# Designing a nanobody against a DUF1905 domain-containing protein

Our target is a DUF1905 domain-containing protein from Actinomycetes.

Target sequence: MAGGTTSFEVTLVRWSGAGGWVFAPVPAEHAPEAAGPFGRVPVTATVDGRTWSTSVWRDRRAGWLLPVPARIRAGKDHGDPVTVAVEVDPTRR

Starting nanobody, numbered sequentially along the chain: QLQLVESGGGLVQAGGSMRLSCAASRNIGNYMAGWHRQAPGKQRELVAKIFDGSINYADSVKGRFTISRDNTKNTVYLQMNSLKVEDTAVYYCAATVVDEEPVYWGQGTQVTVSS

Here is the predicted structure of the unmutated complex.
């Protein structure tokens, strides 16, 4: 049953830019097959049991990335492990 | 809510240079921003994007095009050097906030590269 959502564990990565965004890398087997503009796909994401609406982003260098806001990270940062699930939200563009 | 207006397009000879500008109606410093283009008969494609210092380019423009932004002017730029006839397209500015908003698009500006 390949259509279901499964969780995976990854390590958070902080980008070195001025904005300080923290991402969860999404392995290809858990990522969408196709992307919209900027490589964006809307998803419902769960990180460490916290669920919210967001998007995953295809980066040409780093692969698929899930931005994880501070309110979701609960104090975790670069180098900390998280459990992640993503599910494409076909109702959003 | 967010309006984007491109400028700087026009006619240029192959080998020439051109700078596109995209003015945003409000601060977009925390946005992913960039340029897509659509040539006649083709699908719209990403040309360049910038987010928080990370920059990605399409392979076809690497080394020739440079994206930058000036957050004090709410403006994103695309410097295009060594232009080729195949760069002819309508160029669209686009921007989005990484986790919450739709992609906003400008109206497009025509770039025509003549041989």
């Amino acid at each position: 049953m390949a259509g279901g959502t499964t969780s995976f564990e990854v390590t958070l990565v902080r980008w070195s830019g001025a904005g300080g965004w923290v991402f969860a890398p999404v392995p290809a087997e858990h990522a969408p097959e196709a992307a919209g503009p900027f490589g964006r796909v809307p998803v419902t994401a769960t990180v460490d049991g916290r669920t919210w609406s967001t998007s995953v982003w295809r980066d040409r260098r780093a692969g698929w990335l899930l931005p994880v806001p501070a309110r979701i990270r609960a104090g975790k940062d670069h180098g900390d492990p998280v459990t992640v699930a993503v599910e494409v939200d076909p109702t959003r563009r | 809510q967010l309006q984007l207006v491109e400028s700087g397009g026009g006619l240029v000879q192959a080998g020439g240079s051109m700078r596109l500008s995209c003015a945003a109606s409000r601060n977009i410093g925390n946005y992913m921003a960039g340029w897509h283009r659509q040539a006649p008969g083709k699908q719209r494609e990403l040309v360049a994007k910038i987010f928080d210092g990370s920059i990605n380019y399409a392979d076809s423009v690497k080394g020739r095009f440079t994206i930058s932004r000036d957050n004090t002017k709410n403006t994103v730029y695309l410097q295009m050097n060594s232009l080729k006839v195949e760069d002819t397209a309508v160029y669209y500015c686009a921007a989005t906030v990484v986790d919450e908003e739709p992609v906003y698009w400008g109206q497009g500006t025509q770039v025509t590269v003549s041989s």

Every structure and outcome here is a computed prediction, with no binding experiment behind it.

## The CDR1 and CDR2 margins

We begin with A33→M in the nanobody's CDR1, and the result is a predicted loss. A33 only grazes target F38, and with methionine there, the complex cannot be modelled reliably. The longer side chain may not fit, but we have no dependable contacts to confirm that.

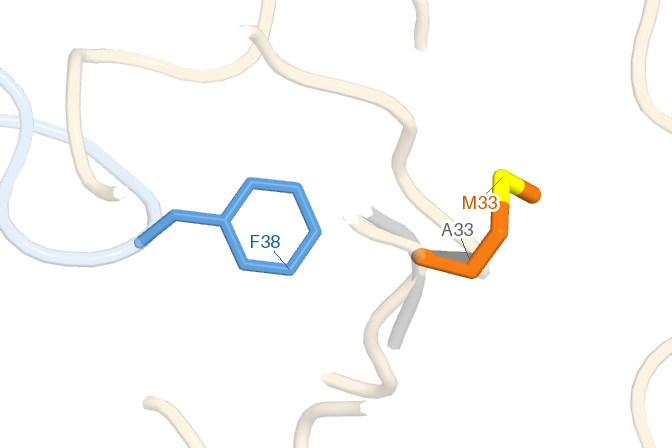
A33→M is overlaid on the earlier pose beside target F38, with the old side chain gray, the new one orange and the target blue. Each close-up shows one of several predicted models, with close polar atoms joined by dashes; some don't hold up in repeat predictions, and the text doesn't count them.

Next comes I55→Y in CDR2, which is expected to reduce affinity. The isoleucine makes only glancing contact with target R61, and the tyrosine variant has no trustworthy placement. So slight a contact does not explain the loss. The starting design remains the current lead.

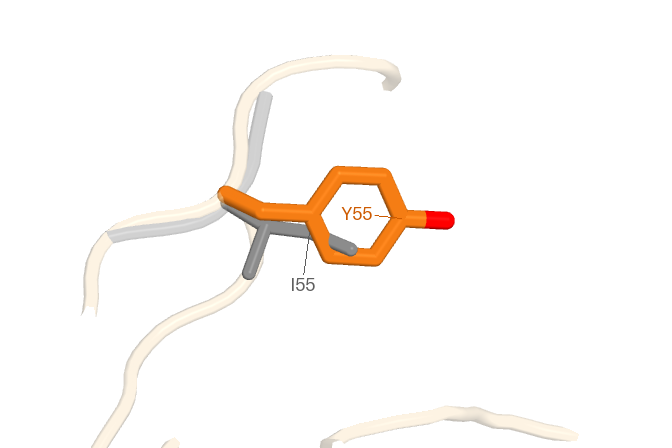
I55→Y is overlaid on the earlier pose, with no target residue near enough to draw.

## CDR3 and target R40

With E101→D/P102→V in CDR3, the modelled interaction gets stronger. E101 hardly reaches target R40, whereas D101 forms salt bridges with target R40 and R92 and rests against R92. V102 brushes R40, where proline had no lasting contact. Elsewhere, binder N56 loses its hydrogen bond to the backbone of target R60.

The shorter acid plausibly places its charge better between the arginines, although this round cannot divide the credit between the substitutions. We carry both forward.

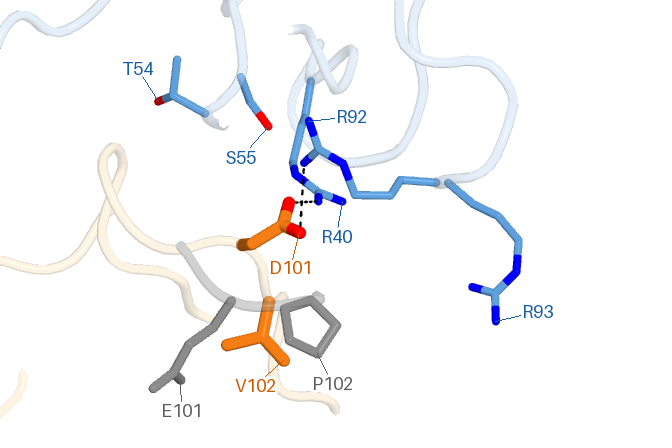
E101→D/P102→V is shown with target R40, T54, S55, R92 and R93.

V103→I, also in CDR3, brings a predicted gain. Valine lies against target F38; isoleucine keeps that contact and reaches target P37 and R40 too. Its extra carbon probably fills the space more completely. Binder N56 also picks up hydrogen bonds to target D59 and the R60 backbone. I103 joins the current lead.

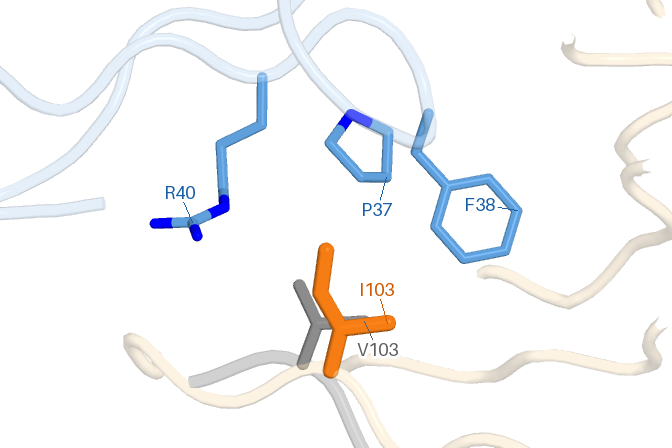
V103→I is shown with target P37, F38 and R40.

## The CDR2 turn and the base of CDR1

In CDR2, D52→T produces a large predicted loss. The aspartate sits against target W15 and G17 and hydrogen bonds to the backbone of A18 and G19. Threonine merely rests on A18, suggesting that this target loop prefers a carboxylate, a good partner for backbone NH groups. Binder L46 and V97 also lose their packing against target F38 and W21, respectively, and a new hydrogen bond from binder S54 to target D59 does not make up the difference. We keep D52.

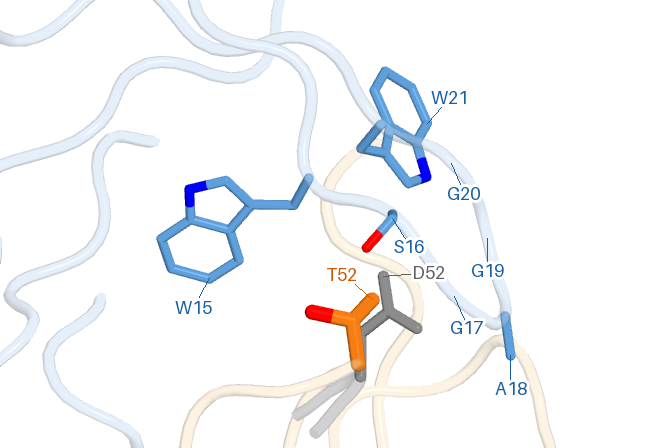
D52→T is shown along the target stretch from W15 to W21.

G34→K, in CDR1, makes the modelled interaction much weaker. Glycine lies at the very edge of contact with target F38, and the lysine variant yields no reliable complex. A long, charged side chain may simply have nowhere to go here, so glycine stays.

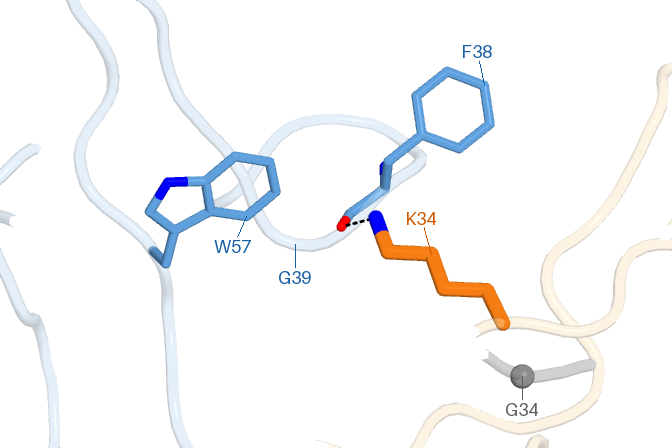
G34→K is shown with target F38, G39 and W57.

Back in CDR2, F51→N is expected to enhance affinity. Notice what we give up: phenylalanine nestles against target W15, W21 and F23, while asparagine has no persistent target contact. In the framework, binder H36 loses its packing against target P37 and its hydrogen bond to the F38 backbone, and binder L46 leaves F38.

In exchange, binder D99 gains a hydrogen bond to target W21, and binder D101 settles against target T54. One reading is that removing the ring lets the nanobody sit in a way that favors CDR3. The N51 variant becomes the current lead.

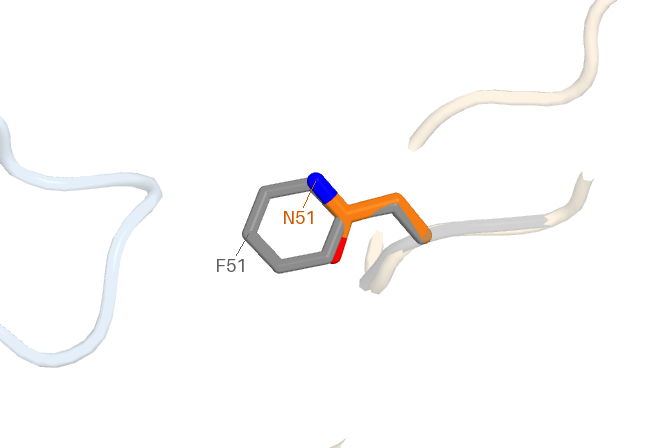
F51→N is shown with the old binder overlaid on the new pose and no target residue near enough to draw.

## The CDR3 acids and the surrounding interface

Now take D99→E/D101→S in CDR3: a large predicted loss. In the current lead, D99 both packs against and hydrogen bonds to target W21. D101 makes its arginine salt bridges, touches target T54, hydrogen bonds to target S55, and bonds to R40 through its own backbone. The variant cannot be placed with confidence. Lengthening one acid and removing the other could each disturb this network, and we retain both aspartates.

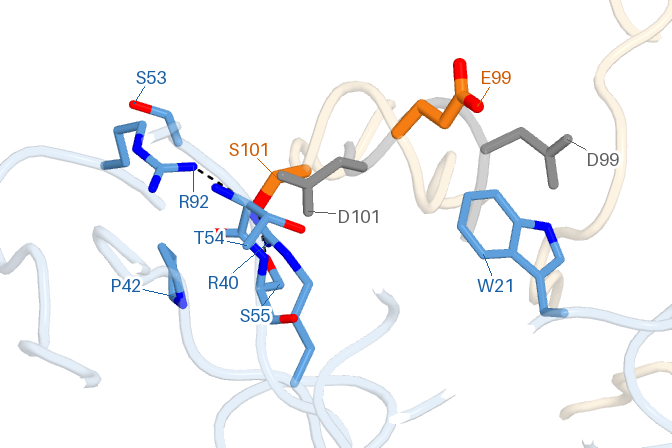
D99→E/D101→S is shown with target residues including W21, R40, T54, S55 and R92.

N51→F/V102→P restores the starting residues at these CDR2 and CDR3 positions, and the modelled interaction gets weaker. The pose shifts. F51 returns to target W15, W21 and F23, and binder H36 and L46 recover their contacts, while proline skims target R40 much as valine does. But D99 loses its hydrogen bond to target W21, and D101 loses target T54 and S55.

This supports a trade between F51 packing and the CDR3 contacts, though proline may contribute. N51 and V102 stay.

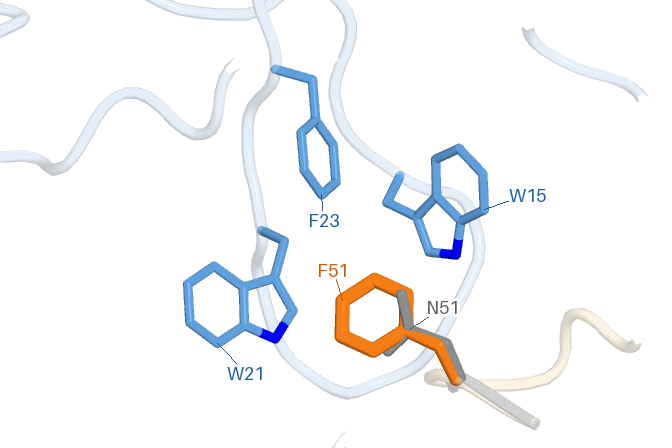
N51→F is shown with target W15, W21 and F23, the old binder overlaid on the new pose.

Pairing CDR1 with CDR3, A33→F/T96→L is expected to reduce affinity sharply. A33 is marginal to target F38, whereas T96 fits against both F38 and W57. No credible pose emerges with the larger residues. Crowding is a reasonable guess, at either site or both, and we take neither forward.

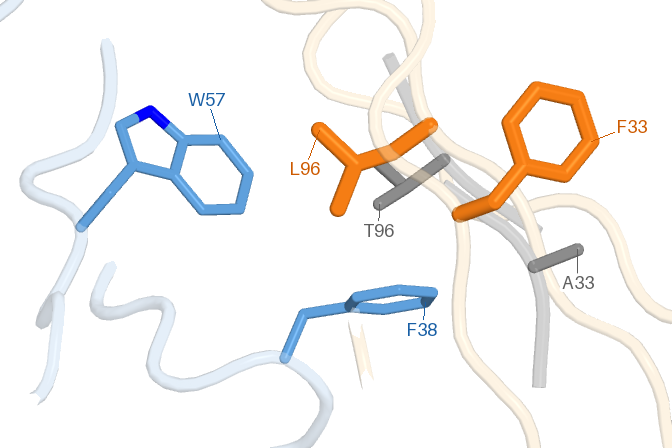
A33→F/T96→L is shown with target F38 and W57.

For D99→N/D101→Y in CDR3, we get a large predicted loss. Both negative charges disappear, and the model finds no dependable arrangement. Asparagine could in principle still hydrogen bond to target W21, but tyrosine cannot form salt bridges with target R40 and R92. That makes position 101 a suspect without isolating it. The current lead stands.

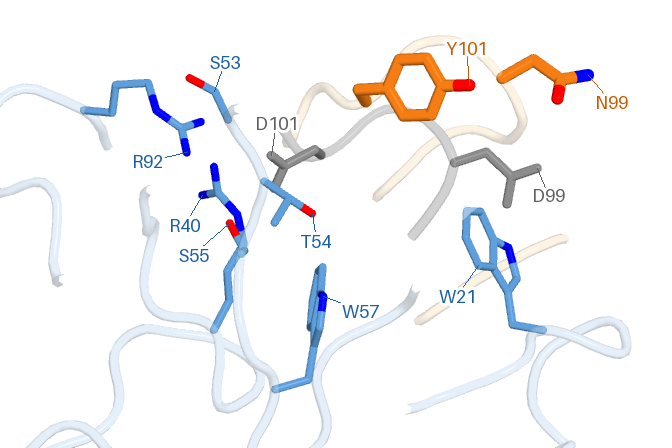
D99→N/D101→Y is overlaid on the earlier pose, with target residues including W21, R40, S55 and R92.

With A94→Y/D99→K, again in CDR3, the modelled interaction becomes far weaker. Small A94 tucks against target F38, and D99 engages target W21; the variant's placement is too uncertain to read. Tyrosine may crowd F38, while lysine reverses the charge and cannot accept a hydrogen bond from tryptophan. Neither is kept.

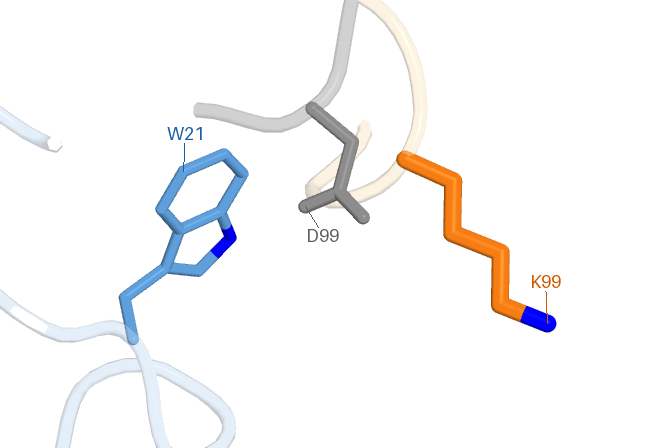
D99→K is overlaid on the earlier pose beside target W21.

## The target's aromatic surface and the R60 edge

V98→Y in CDR3 is expected to reduce affinity greatly. Valine sits among target W21, W57 and P67. Tyrosine keeps those partners and adds target A18 and F23, but neighboring binder D99 loses its hydrogen bond to W21. The ring probably gains its reach by disturbing the loop's fit, so more contact need not mean a better design. We stay with valine.

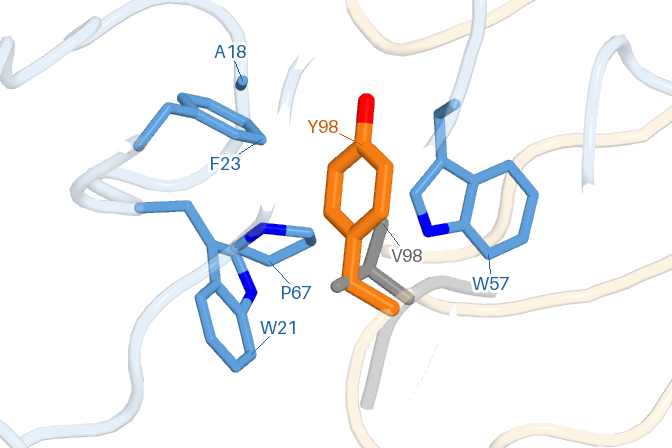
V98→Y is shown with target A18, W21, F23, W57 and P67.

N56→T, in CDR2, leaves predicted affinity essentially unchanged. Asparagine leans on target R60, and threonine scarcely reaches it. That packing seems to contribute little in this pose. The current lead keeps N56.

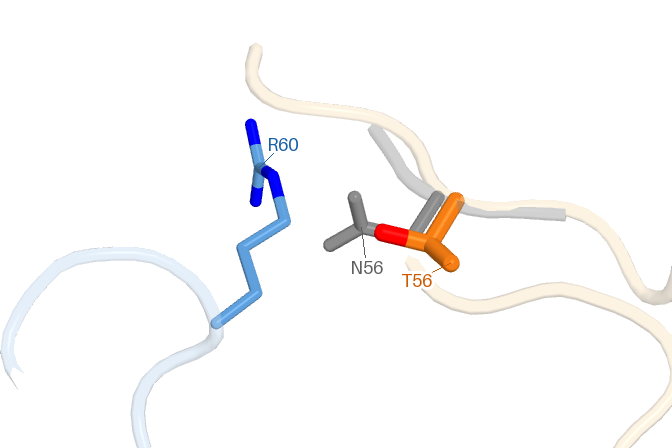
N56→T is shown with target R60.

A large predicted loss follows G34→R/T96→S, in CDR1 and CDR3. The original residues lie by target F38, with T96 also against W57, and the variant gives no convincing complex. Arginine may pose the same problem as lysine at position 34, while serine lacks a methyl group that could matter for packing. We cannot separate these effects, and we drop both substitutions.

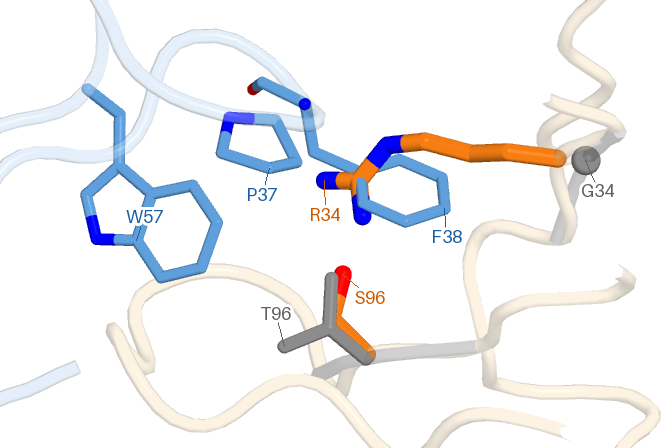
G34→R/T96→S is overlaid on the earlier pose with target P37, F38 and W57.

In CDR3, V98→W/D101→E weakens the modelled interaction considerably. Tryptophan keeps valine's partners, adds target A18 and F23, and hydrogen bonds to the A18 backbone. Yet binder D99 again loses its hydrogen bond to target W21. E101 retains only its backbone bond to target R40, giving up the salt bridges and the T54 and S55 contacts.

A hydrogen bond from binder H36 to the target F38 backbone and a salt bridge from binder D59 to target R60 appear, but do not compensate. Bulk at 98 and acid length at 101 may both matter. The current lead is unchanged.

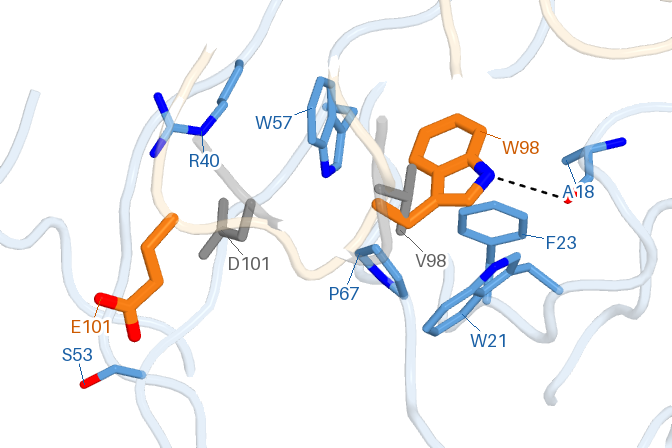
V98→W/D101→E is shown with target residues including A18, W21, F23, R40, W57 and P67.

## The whole interface

The best design carries F51→N/E101→D/P102→V/V103→I. It shows a large predicted gain over the start, and its interface is modelled with confidence.

Final sequence: QLQLVESGGGLVQAGGSMRLSCAASRNIGNYMAGWHRQAPGKQRELVAKINDGSINYADSVKGRFTISRDNTKNTVYLQMNSLKVEDTAVYYCAATVVDEDVIYWGQGTQVTVSS

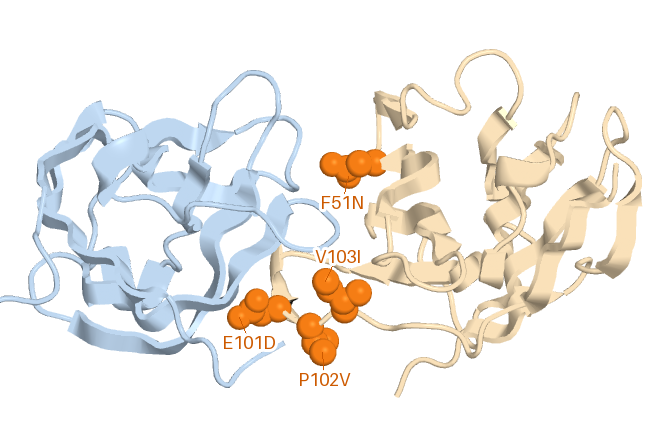
The final complex is shown with the target pale blue, the binder pale orange and the side chains that differ from the start as orange spheres.

So what does this target want? The predictions favor close packing around target F38, supplied by binder M32, H36, K49, A94, T96 and I103, with I103 and W105 covering target P37. Isoleucine is preferred to valine at 103. At binder position 98, compact valine suits target W21, W57 and P67, and both variants with an aromatic ring there fare far worse.

They also favor short acids in CDR3: D99 to hydrogen bond with target W21, and D101 to engage target R40, R92 and S55. The evidence for both comes from contacts and paired substitutions. In CDR2, asparagine is preferred to phenylalanine at 51. Aspartate beats threonine at 52 while F51 is present, although D52 is not among the final contacts, and position 56 tolerates threonine.

The predictions argue against bulk at binder positions 33, 55 and 98, long positive side chains at 34 and, less certainly, larger residues at 94 and 96. Above all, they disfavor extra aromatic packing that comes at the cost of the polar contacts made by CDR3.